Client: The target is a helix-turn-helix domain-containing protein from Bacillaceae, possibly just one domain of it: MKHQIEEFELESRIGEWLEKSGYRKDYVAKRLGVGIRQLNKYINGDSFPSVPRLFMMAELFGCTADDLYRKKAPKP

The starting antibody Fv is: VH: EVQLQESGPSLVKPSQTLSLTCSVTGDSVTRGAWNWIRKFPGNKLEYMGYIIGKGNTYYNPSLESRISITRDTSKNQYYLQLNSVTTEDTATYFCARLRPSTDEFYWGQGTTLTVSS VL: QAVVTQESALTTSPGETVTLTCRSSTGAVTTSNYANWVQEKPDHLFTGLIGGTSYRVPGVPARFSGSLIGDKAALTITGAQTEDEAIYFCALRYKIHWVFGGGTKLTVL

Computed backbone of the complex, before any changes:
């Protein structure tokens, strides 16, 4: 189970929505209760927010969780 | 399914302000990004900008001095305003939304607006 | 600002495979450009075909596929049909902005 979750390919769109929102990274990090390094990891796809933080981001940016992550389609 | 319907005048005189409405059903304008795109005669498409549900906007730099995009969350509508129009603004105007599952634009039917004396 | 370039016209025959391309002036097209393909038929009938480089819109015939070929985004129609005669636009995303190509008129004879 743990191995399958780590191989689950998700595309992070948090960076896109951060830019669309016009908010500064330090403001968003503070609102989420994380450091800027951790927020950068969410943006880069190097780690995932907790479910509560995911929904906090969606509310803060004015979007949905589906806007913040997308499962990558199989390559042709 | 999200549906987008453009409405507004079909004719505007030069120097006036163009105003268009996009009525949204099947989703809330309070969430996501809501776009305007126009198609000129001769197959040229131009991305004009967006508004997100929280009210932040992005405008194409070529239009930034003249464009305004707003929304009314109670009516579930968003709007395009373009000031000081010229005949070069004659186009078919589309509202559009990216579909999260495919990342393709979901297009309205388009409304043709002519700028003429 | 970036320029997106498409073939102005292509001609094919029913049953043939045809590939339309979409080039960026800023460099190689990648999945970060979220290539979009849209079909236009008469009276401004816009139908989305492909988004995010390769994601076929539900209901779009399987003969339409999107990919990256070399430095370009590509739309391939495998076994073209006469009803595929249309203008095809691509769009590429640059951060939060979109740039459209000039469209390819596909003729099926």
């Amino acid at each position: 189970m743990k191995h399958q979750i780590e191989e689950f390919e998700l595309e992070s769109r948090i960076g896109e929505w951060l830019e669309k929102s016009g908010y500064r990274k330090d403001y968003v990090a503070k609102r989420l209760g994380v450091g800027i390094r951790q927020l950068n990891k969410y943006i880069n796809g190097d780690s995932f927010p907790s479910v509560p933080r995911l929904f906090m981001m969606a509310e803060l940016f004015g979007c949905t969780a589906d806007d913040l992550y997308r499962k990558k389609a199989p390559k042709p | 399914e999200v549906q987008l319907q453009e409405s507004g005048p079909s004719l505007v005189k030069p120097s006036q302000t163009l105003s268009l409405t996009c009525s949204v059903t099947g989703d809330s304008v309070t969430r996501g990004a809501w776009n305007w795109i126009r198609k000129f005669p001769g197959n040229k498409l131009e991305y004009m900008g967006y508004i997100i549900g929280k009210g932040n906007t992005y405008y194409n730099p070529s239009l930034e001095s003249r464009i305004s995009i707003t929304r009314d969350t109670s009516k579930n509508q968003y709007y395009l305003q373009l000031n000081s129009v010229t005949t070069e603004d004659t186009a078919t105007y589309f509202c559009a939304r990216l579909r999260p599952s495919t990342d393709e634009f979901y297009w309205g039917q388009g409304t043709t607006l002519t700028v003429s004396s | 600002q970036a320029v997106v370039t498409q073939e102005s016209a292509l001609t094919t025959s029913p049953g043939e495979t045809v590939t339309l391309t979409c080039r960026s002036s800023t460099g190689a097209v990648t999945t970060s450009n979220y290539a979009n393909w849209v079909q236009e038929k008469p009276d401004h009938l816009f139908t989305g075909l492909i988004g995010g480089t390769s994601y076929r819109v539900p209901g779009v015939p399987a003969r339409f596929s999107g990919s990256l070929i070399g430095d370009k985004a590509a739309l391939t129609i495998t076994g073209a049909q006469t009803e595929d005669e249309a203008i095809y636009f691509c769009a590429l995303r640059y951060k939060i902005h979109w740039v459209f190509g000039g469209g390819t008129k596909l003729t099926v004879l």

Consultant: The structures and binding effects here are all model predictions, so experiments might show something different.

Client: Numbering each chain sequentially, would VH K54I count as an affinity-maturing mutation?

Consultant: Yes, it is predicted to mature affinity. In CDR-H2, VH Lys54 rests only against the target's Gly62. Isoleucine keeps that contact and adds the target's Tyr23 and Phe61, whose aromatic rings probably suit a branched hydrocarbon better than a charged lysine. This variant becomes the template, the design that further mutations build on.

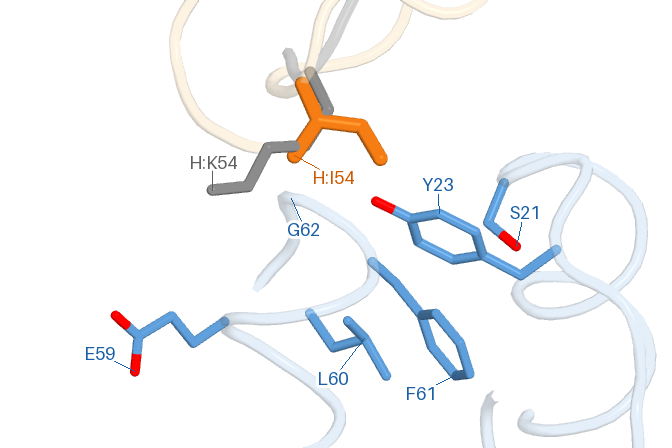
VH K54I near the target's Tyr23, Phe61 and Gly62, with the old side chain gray, the new one orange and target residues blue. Throughout, dashed lines are the polar contacts of just the one model drawn; the text goes by what most predictions agree on, which may be fewer bonds.

Client: Does VH A33E with VH P100M enhance binding?

Consultant: Yes, predicted binding improves. In CDR-H1, VH Glu33 trades alanine's contact with the target's Trp17 for a salt bridge to Lys20, despite lying near the like-charged Glu16. In CDR-H3, VH Pro100 touches only the target's Asp66, whereas methionine lies against Arg13, Glu16, Trp17 and Asp67 and makes backbone hydrogen bonds with Arg13 and Asp67. VH Arg99 also gains a salt bridge to the target's Asp66. Both mutations enter the template, though this round cannot divide the credit.

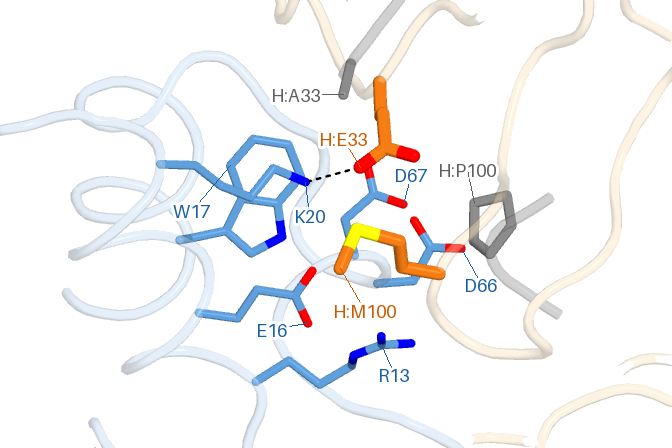
VH A33E and P100M with the target's Arg13, Glu16, Trp17, Lys20, Asp66 and Asp67.

Client: What happens to binding in the round with VH R31T and VH G53L?

Consultant: It likely drops sharply, and no reliable complex is predicted. In the template, VH Arg31 lies against the target's Cys63 and Thr64, and VH Gly53 hydrogen-bonds to its Gly62, backbone to backbone. Leucine may crowd that close approach, but either mutation could be responsible.

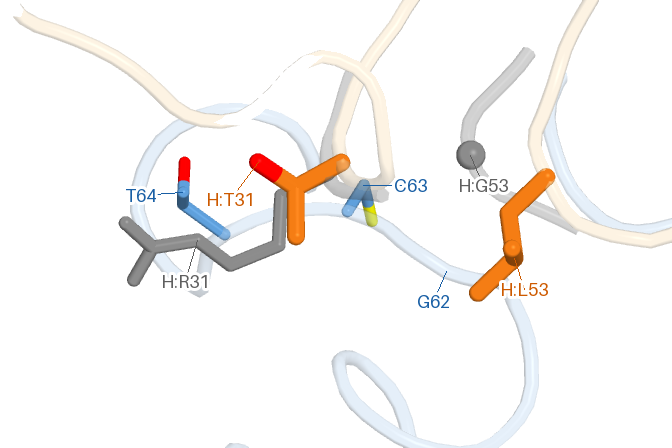
VH R31T and G53L beside the target's Gly62, Cys63 and Thr64.

Client: Is VH M100H plus VL Y34N expected to increase affinity?

Consultant: No, little change is expected, so the template stays. VH His100 keeps methionine's backbone bonds and most of its packing, and hydrogen-bonds to the target's Glu16. In CDR-L1, VL Asn34 loses tyrosine's hydrogen bond to the target's Glu11 and only grazes Arg13 and Arg70. Both mutations may be tolerated, or a gain may offset a loss.

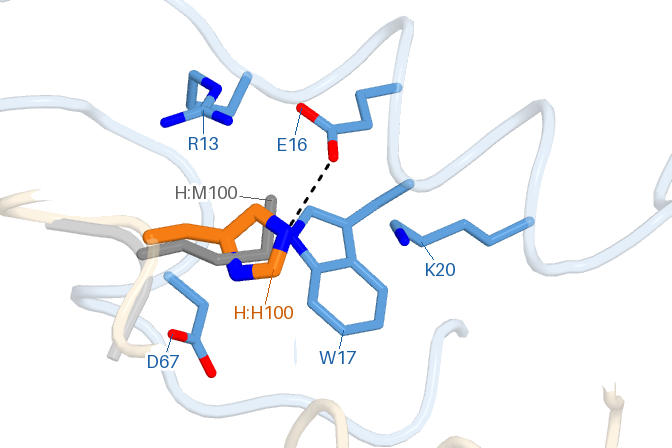
VH M100H among the target's Arg13, Glu16, Trp17, Lys20 and Asp67.

Client: Would VH E33W bind better or worse than the template?

Consultant: Much worse, by prediction, with no dependable binding mode. Tryptophan cannot form the salt bridge to the target's Lys20. Since alanine at this position still allows a complex, the bulky ring is probably a problem beyond the lost charge.

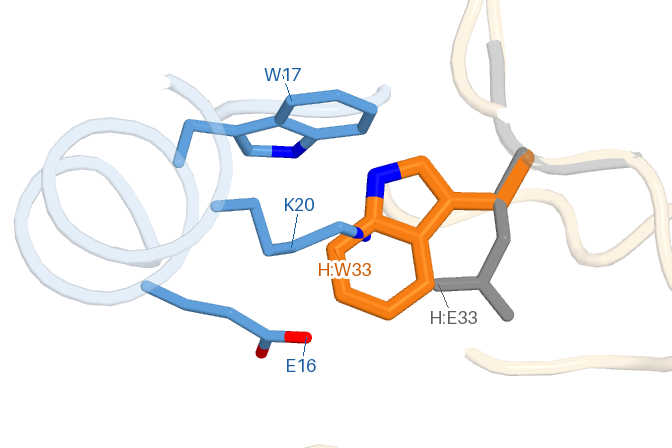
VH E33W laid onto the template's pose, near the target's Glu16, Trp17 and Lys20.

Client: Would VH I54K together with VH M100P mature affinity?

Consultant: No, predicted affinity erodes badly. Both restore starting residues. VH Lys54 loses the target's Ser21 and Tyr23, and VH Pro100 retreats to its Asp66. Proline has no backbone NH to donate, which may help explain the lost hydrogen bonds. The bond from VH Gly53 to the target's Gly62 also goes. Evidently VH Glu33 alone cannot sustain the earlier gains.

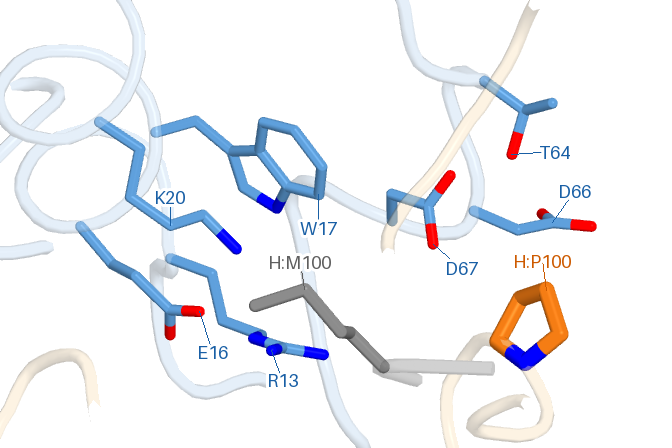
VH M100P with the target's Arg13, Glu16, Trp17, Lys20, Asp66 and Asp67.

Client: Does the VH N56Y variant enhance binding?

Consultant: No, it greatly reduces predicted binding. VH Asn56, in CDR-H2, hydrogen-bonds to the backbone of the target's Lys20 and Ser21, while tyrosine merely leans on Ser21. A short amide seems to fit those backbone groups in a way a long aromatic side chain cannot.

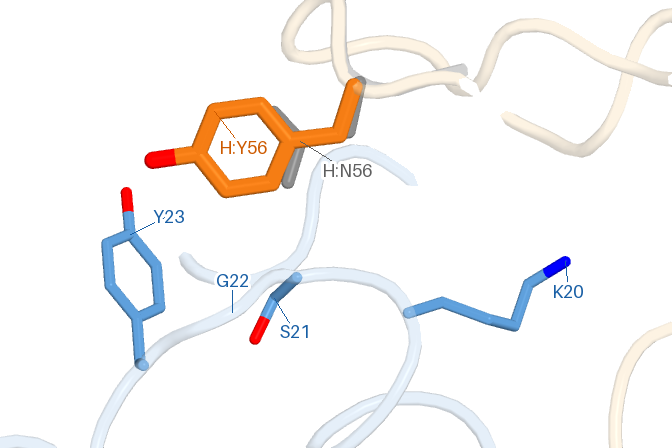
VH N56Y beside the target's Lys20, Ser21, Gly22 and Tyr23.

Client: What happens to binding with VH R31M and VH S101Y?

Consultant: It likely falls steeply, and the model finds no convincing arrangement. VH Ser101 in CDR-H3 sits close enough for backbone-to-backbone bonds with the target's Asp66 and Lys71, so tyrosine may not fit. Replacing VH Arg31 could also disturb its packing on the target's Cys63 and Thr64, and the effects cannot be separated.

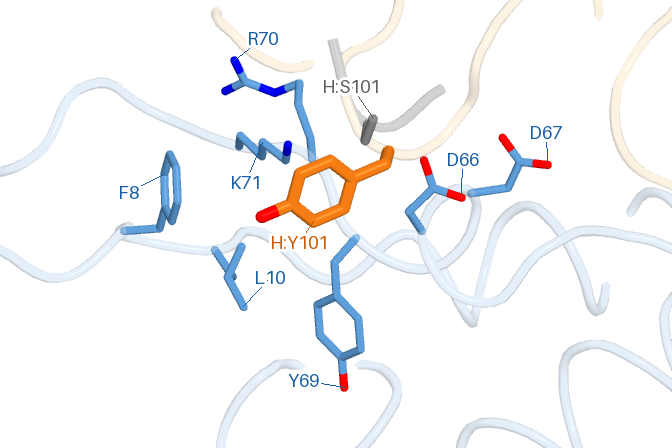
VH S101Y laid onto the template's pose, near the target's Asp66, Tyr69, Arg70 and Lys71.

Client: Is VH G53N with VH R97V expected to raise affinity?

Consultant: No, a large decrease is expected, again without a trustworthy complex. Valine cannot keep the salt bridge from VH Arg97 in CDR-H3 to the target's Asp67, and asparagine adds a side chain where VH Gly53 meets the target's backbone. Either could be costly.

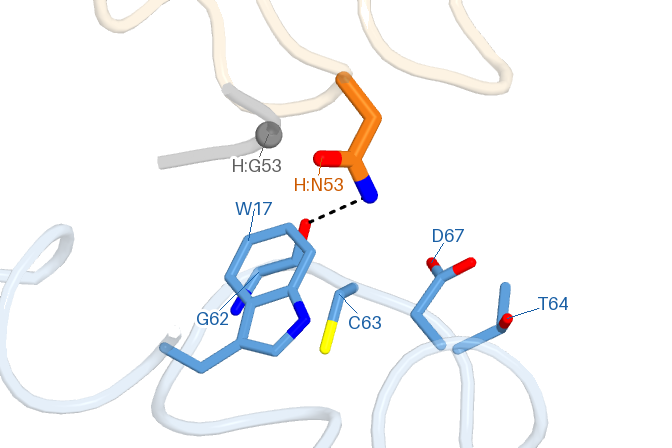
VH G53N near the target's Trp17, Gly62, Cys63 and Thr64.

Client: Would VL R93I bind better or worse than the template?

Consultant: Worse, according to the prediction. VL Arg93 in CDR-L3 forms a salt bridge with the target's Glu16, while isoleucine makes no lasting contact. That bridge apparently outweighs any repulsion from the target's nearby Arg13 and Lys20.

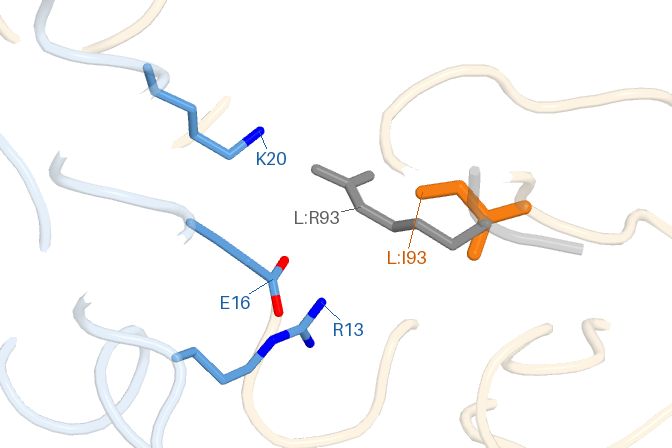
VL R93I with the target's Arg13, Glu16 and Lys20.

Client: Would VH G32L plus VH G53Q be affinity-maturing?

Consultant: No, predicted affinity erodes severely, and no credible pose emerges. Both glycines hydrogen-bond through their backbones to the target's Gly62. Side chains could block that approach or bend the loops away, though the individual costs are unknown.

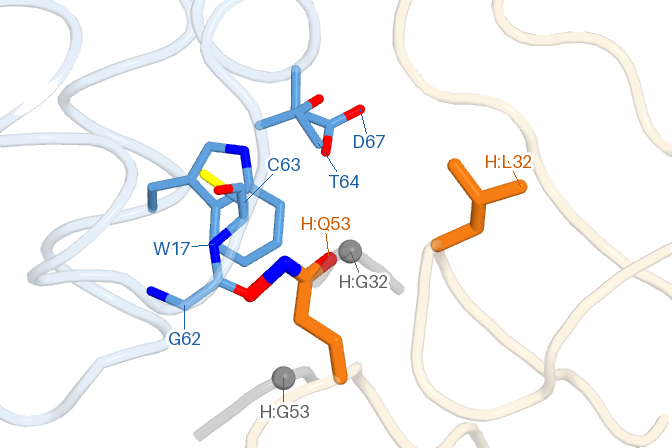
VH G32L and G53Q around the target's Gly62, Cys63 and Thr64.

Client: Does VL Y55R enhance binding in this round?

Consultant: No, predicted binding is essentially unaltered, and the template keeps its tyrosine. VL Tyr55 in CDR-L2 has no consistent contact in the template, while arginine hydrogen-bonds to the backbone of the target's Lys71 and Lys72. Perhaps bonds near the end of the target chain are too exposed to add much.

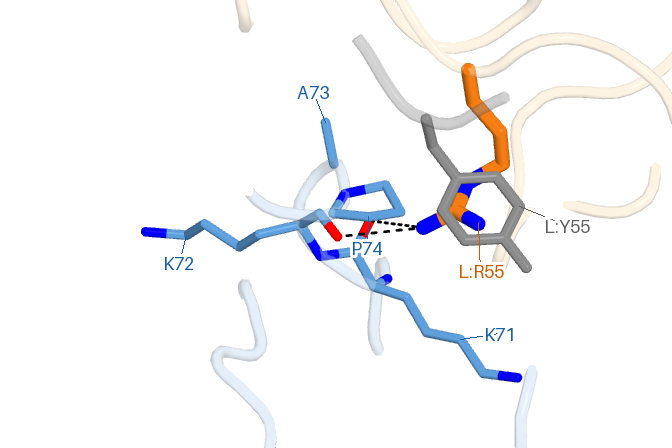
VL Y55R beside the target's Lys71, Lys72, Ala73 and Pro74.

Client: What happens to binding with VH G32R and VH L98D?

Consultant: It likely goes down. VH Arg32 gains a hydrogen bond to the target's Thr64 and salt bridges to Asp66 and Asp67. However, VH positions 32 and 53 both lose their backbone bonds to the target's Gly62, and VH Arg97 loses its bridge to Asp67. VH Asp98 gives up leucine's faint contact with that same aspartate and may be repelled by it. The new bonds seem not to repay those displaced.

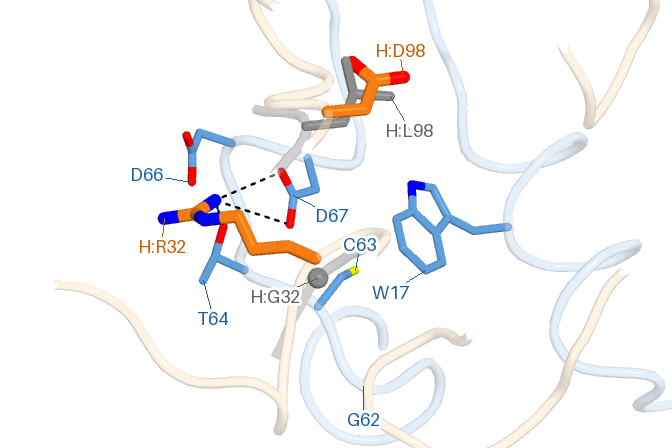
VH G32R and L98D near the target's Gly62, Thr64, Asp66 and Asp67.

Client: Is VH G53D expected to increase affinity?

Consultant: No, a steep decrease is expected. Aspartate touches the target's Gly62 but loses the backbone bond, and neighboring VH Ile54 comes off the target's Phe61. As a lone mutation, it shows that changing this glycine is enough for a large predicted loss, probably through crowding or an altered loop shape.

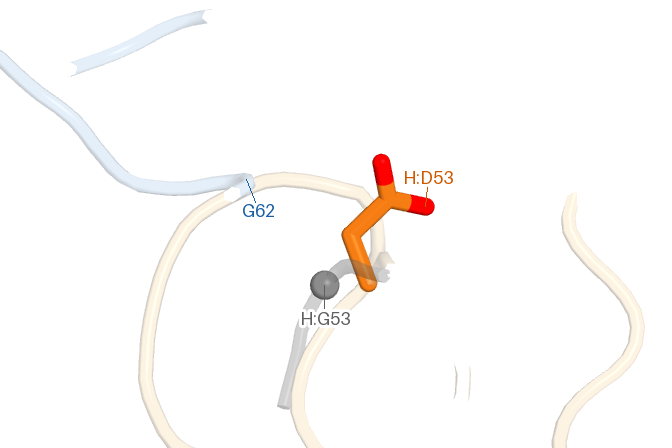
VH G53D next to the target's Gly62.

Client: Would VH R99Y with VL G52Q bind better or worse than the template?

Consultant: Better, in the prediction. VL Gln52 in CDR-L2 keeps glycine's backbone bond to the target's Arg70 and adds a side-chain hydrogen bond and packing there. VH Tyr99 surrenders arginine's salt bridge to the target's Asp66 and only brushes Asp67. The contacts point toward the glutamine, but neither mutation is tried alone. Both join the template.

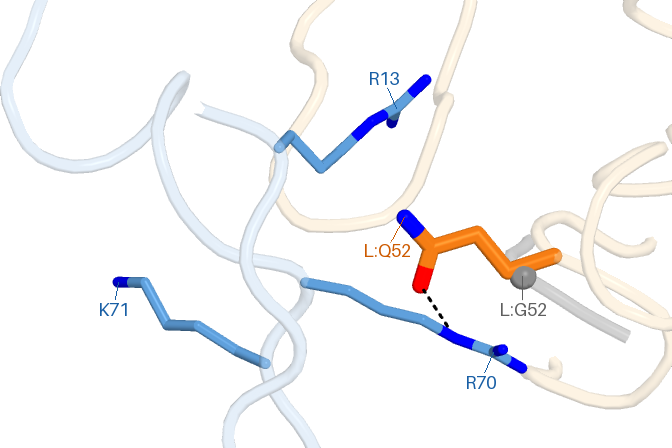
VL G52Q with the target's Arg13, Arg70 and Lys71.

Client: Would VH G53S plus VH Y99N mature affinity?

Consultant: No, predicted affinity falls a long way. VH Ser53 hydrogen-bonds to the backbone of the target's Phe61 and Gly62, but glycine's backbone-to-backbone bond is gone and VH Ile54 loses contact with both residues. VH Asn99 holds no stable contact. The earlier results at VH position 53 suggest even serine is too large, although the asparagine may contribute.

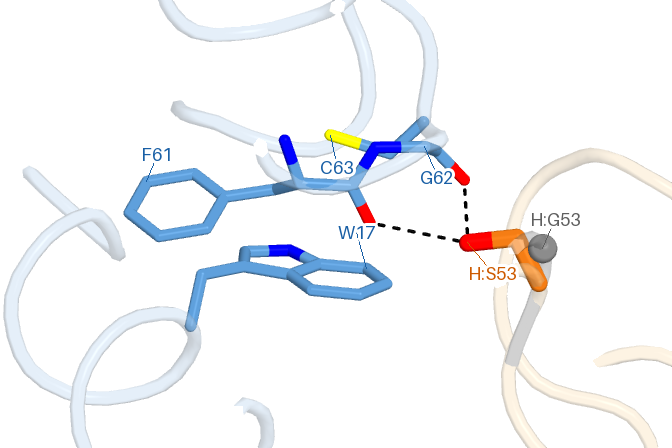
VH G53S near the target's Trp17, Phe61, Gly62 and Cys63.

Client: Does VH Y50L with VH S101G enhance binding?

Consultant: No, it reduces predicted binding. VH Tyr50 in CDR-H2 rests on the target's Lys20, and leucine loses that contact. VH Gly101 makes backbone bonds with the target's Asp66 and Lys71 but lacks serine's packing on them. Either loss of packing could explain the decline.

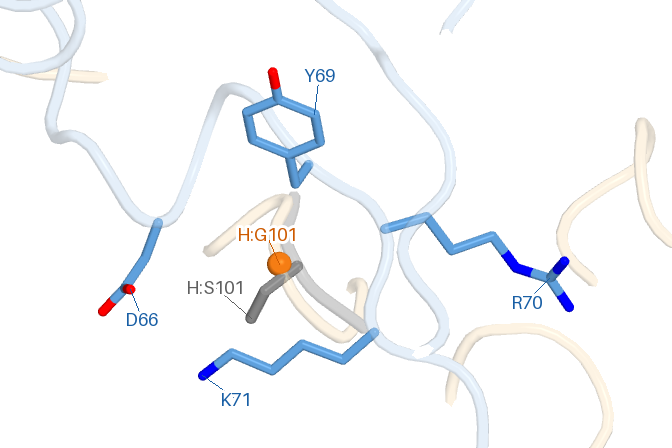
VH S101G beside the target's Asp66, Tyr69, Arg70 and Lys71.

Client: Which design comes out best overall?

Consultant: The template carrying VH A33E, K54I, R99Y and P100M, plus VL G52Q. Its modelled interface is confident, and it is predicted to bind far better than the start. Its sequence is: VH: EVQLQESGPSLVKPSQTLSLTCSVTGDSVTRGEWNWIRKFPGNKLEYMGYIIGIGNTYYNPSLESRISITRDTSKNQYYLQLNSVTTEDTATYFCARLYMSTDEFYWGQGTTLTVSS VL: QAVVTQESALTTSPGETVTLTCRSSTGAVTTSNYANWVQEKPDHLFTGLIGQTSYRVPGVPARFSGSLIGDKAALTITGAQTEDEAIYFCALRYKIHWVFGGGTKLTVL

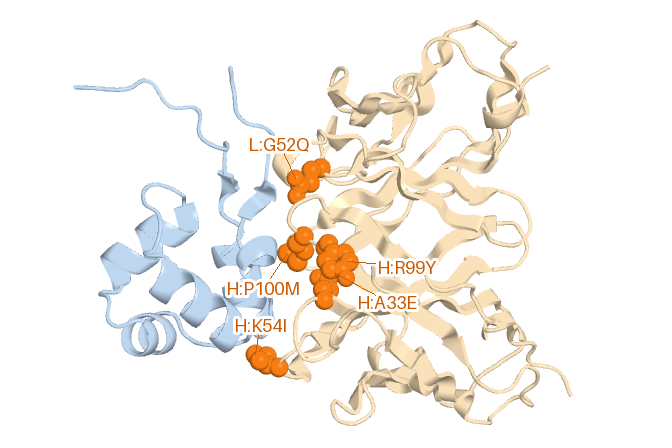
The whole final complex, with the target pale blue, the binder pale orange and side chains that differ from the start as orange spheres.

Client: What does this target want from a binder?

Consultant: The predictions favor a close backbone approach to the target's Gly62, with glycines at VH positions 32 and 53. Beside them, they favor hydrophobic VH Ile54 against the target's Tyr23 and Phe61, and the short amide of VH Asn56 on the backbone of its Lys20 and Ser21.

Along the target's helix, the favored design pairs opposite charges, VH Glu33 with Lys20 and VL Arg93 with Glu16, while VH Tyr50 and Ile52 pack on Lys20. VH position 100 suits a side chain that reaches the target's Trp17 and leaves the backbone free to bond, such as methionine or possibly histidine. Small VH Ser101 by the target's Lys71 and polar VL Gln52 on its Arg70 also feature, as does VH Arg31 on its Cys63 and Thr64, though none is tested alone.

The predictions argue against replacing VH Gly53, putting large aromatics at VH positions 33 or 56, removing the charge of VL Arg93, and adding polar contacts at the expense of the backbone bonds to the target's Gly62.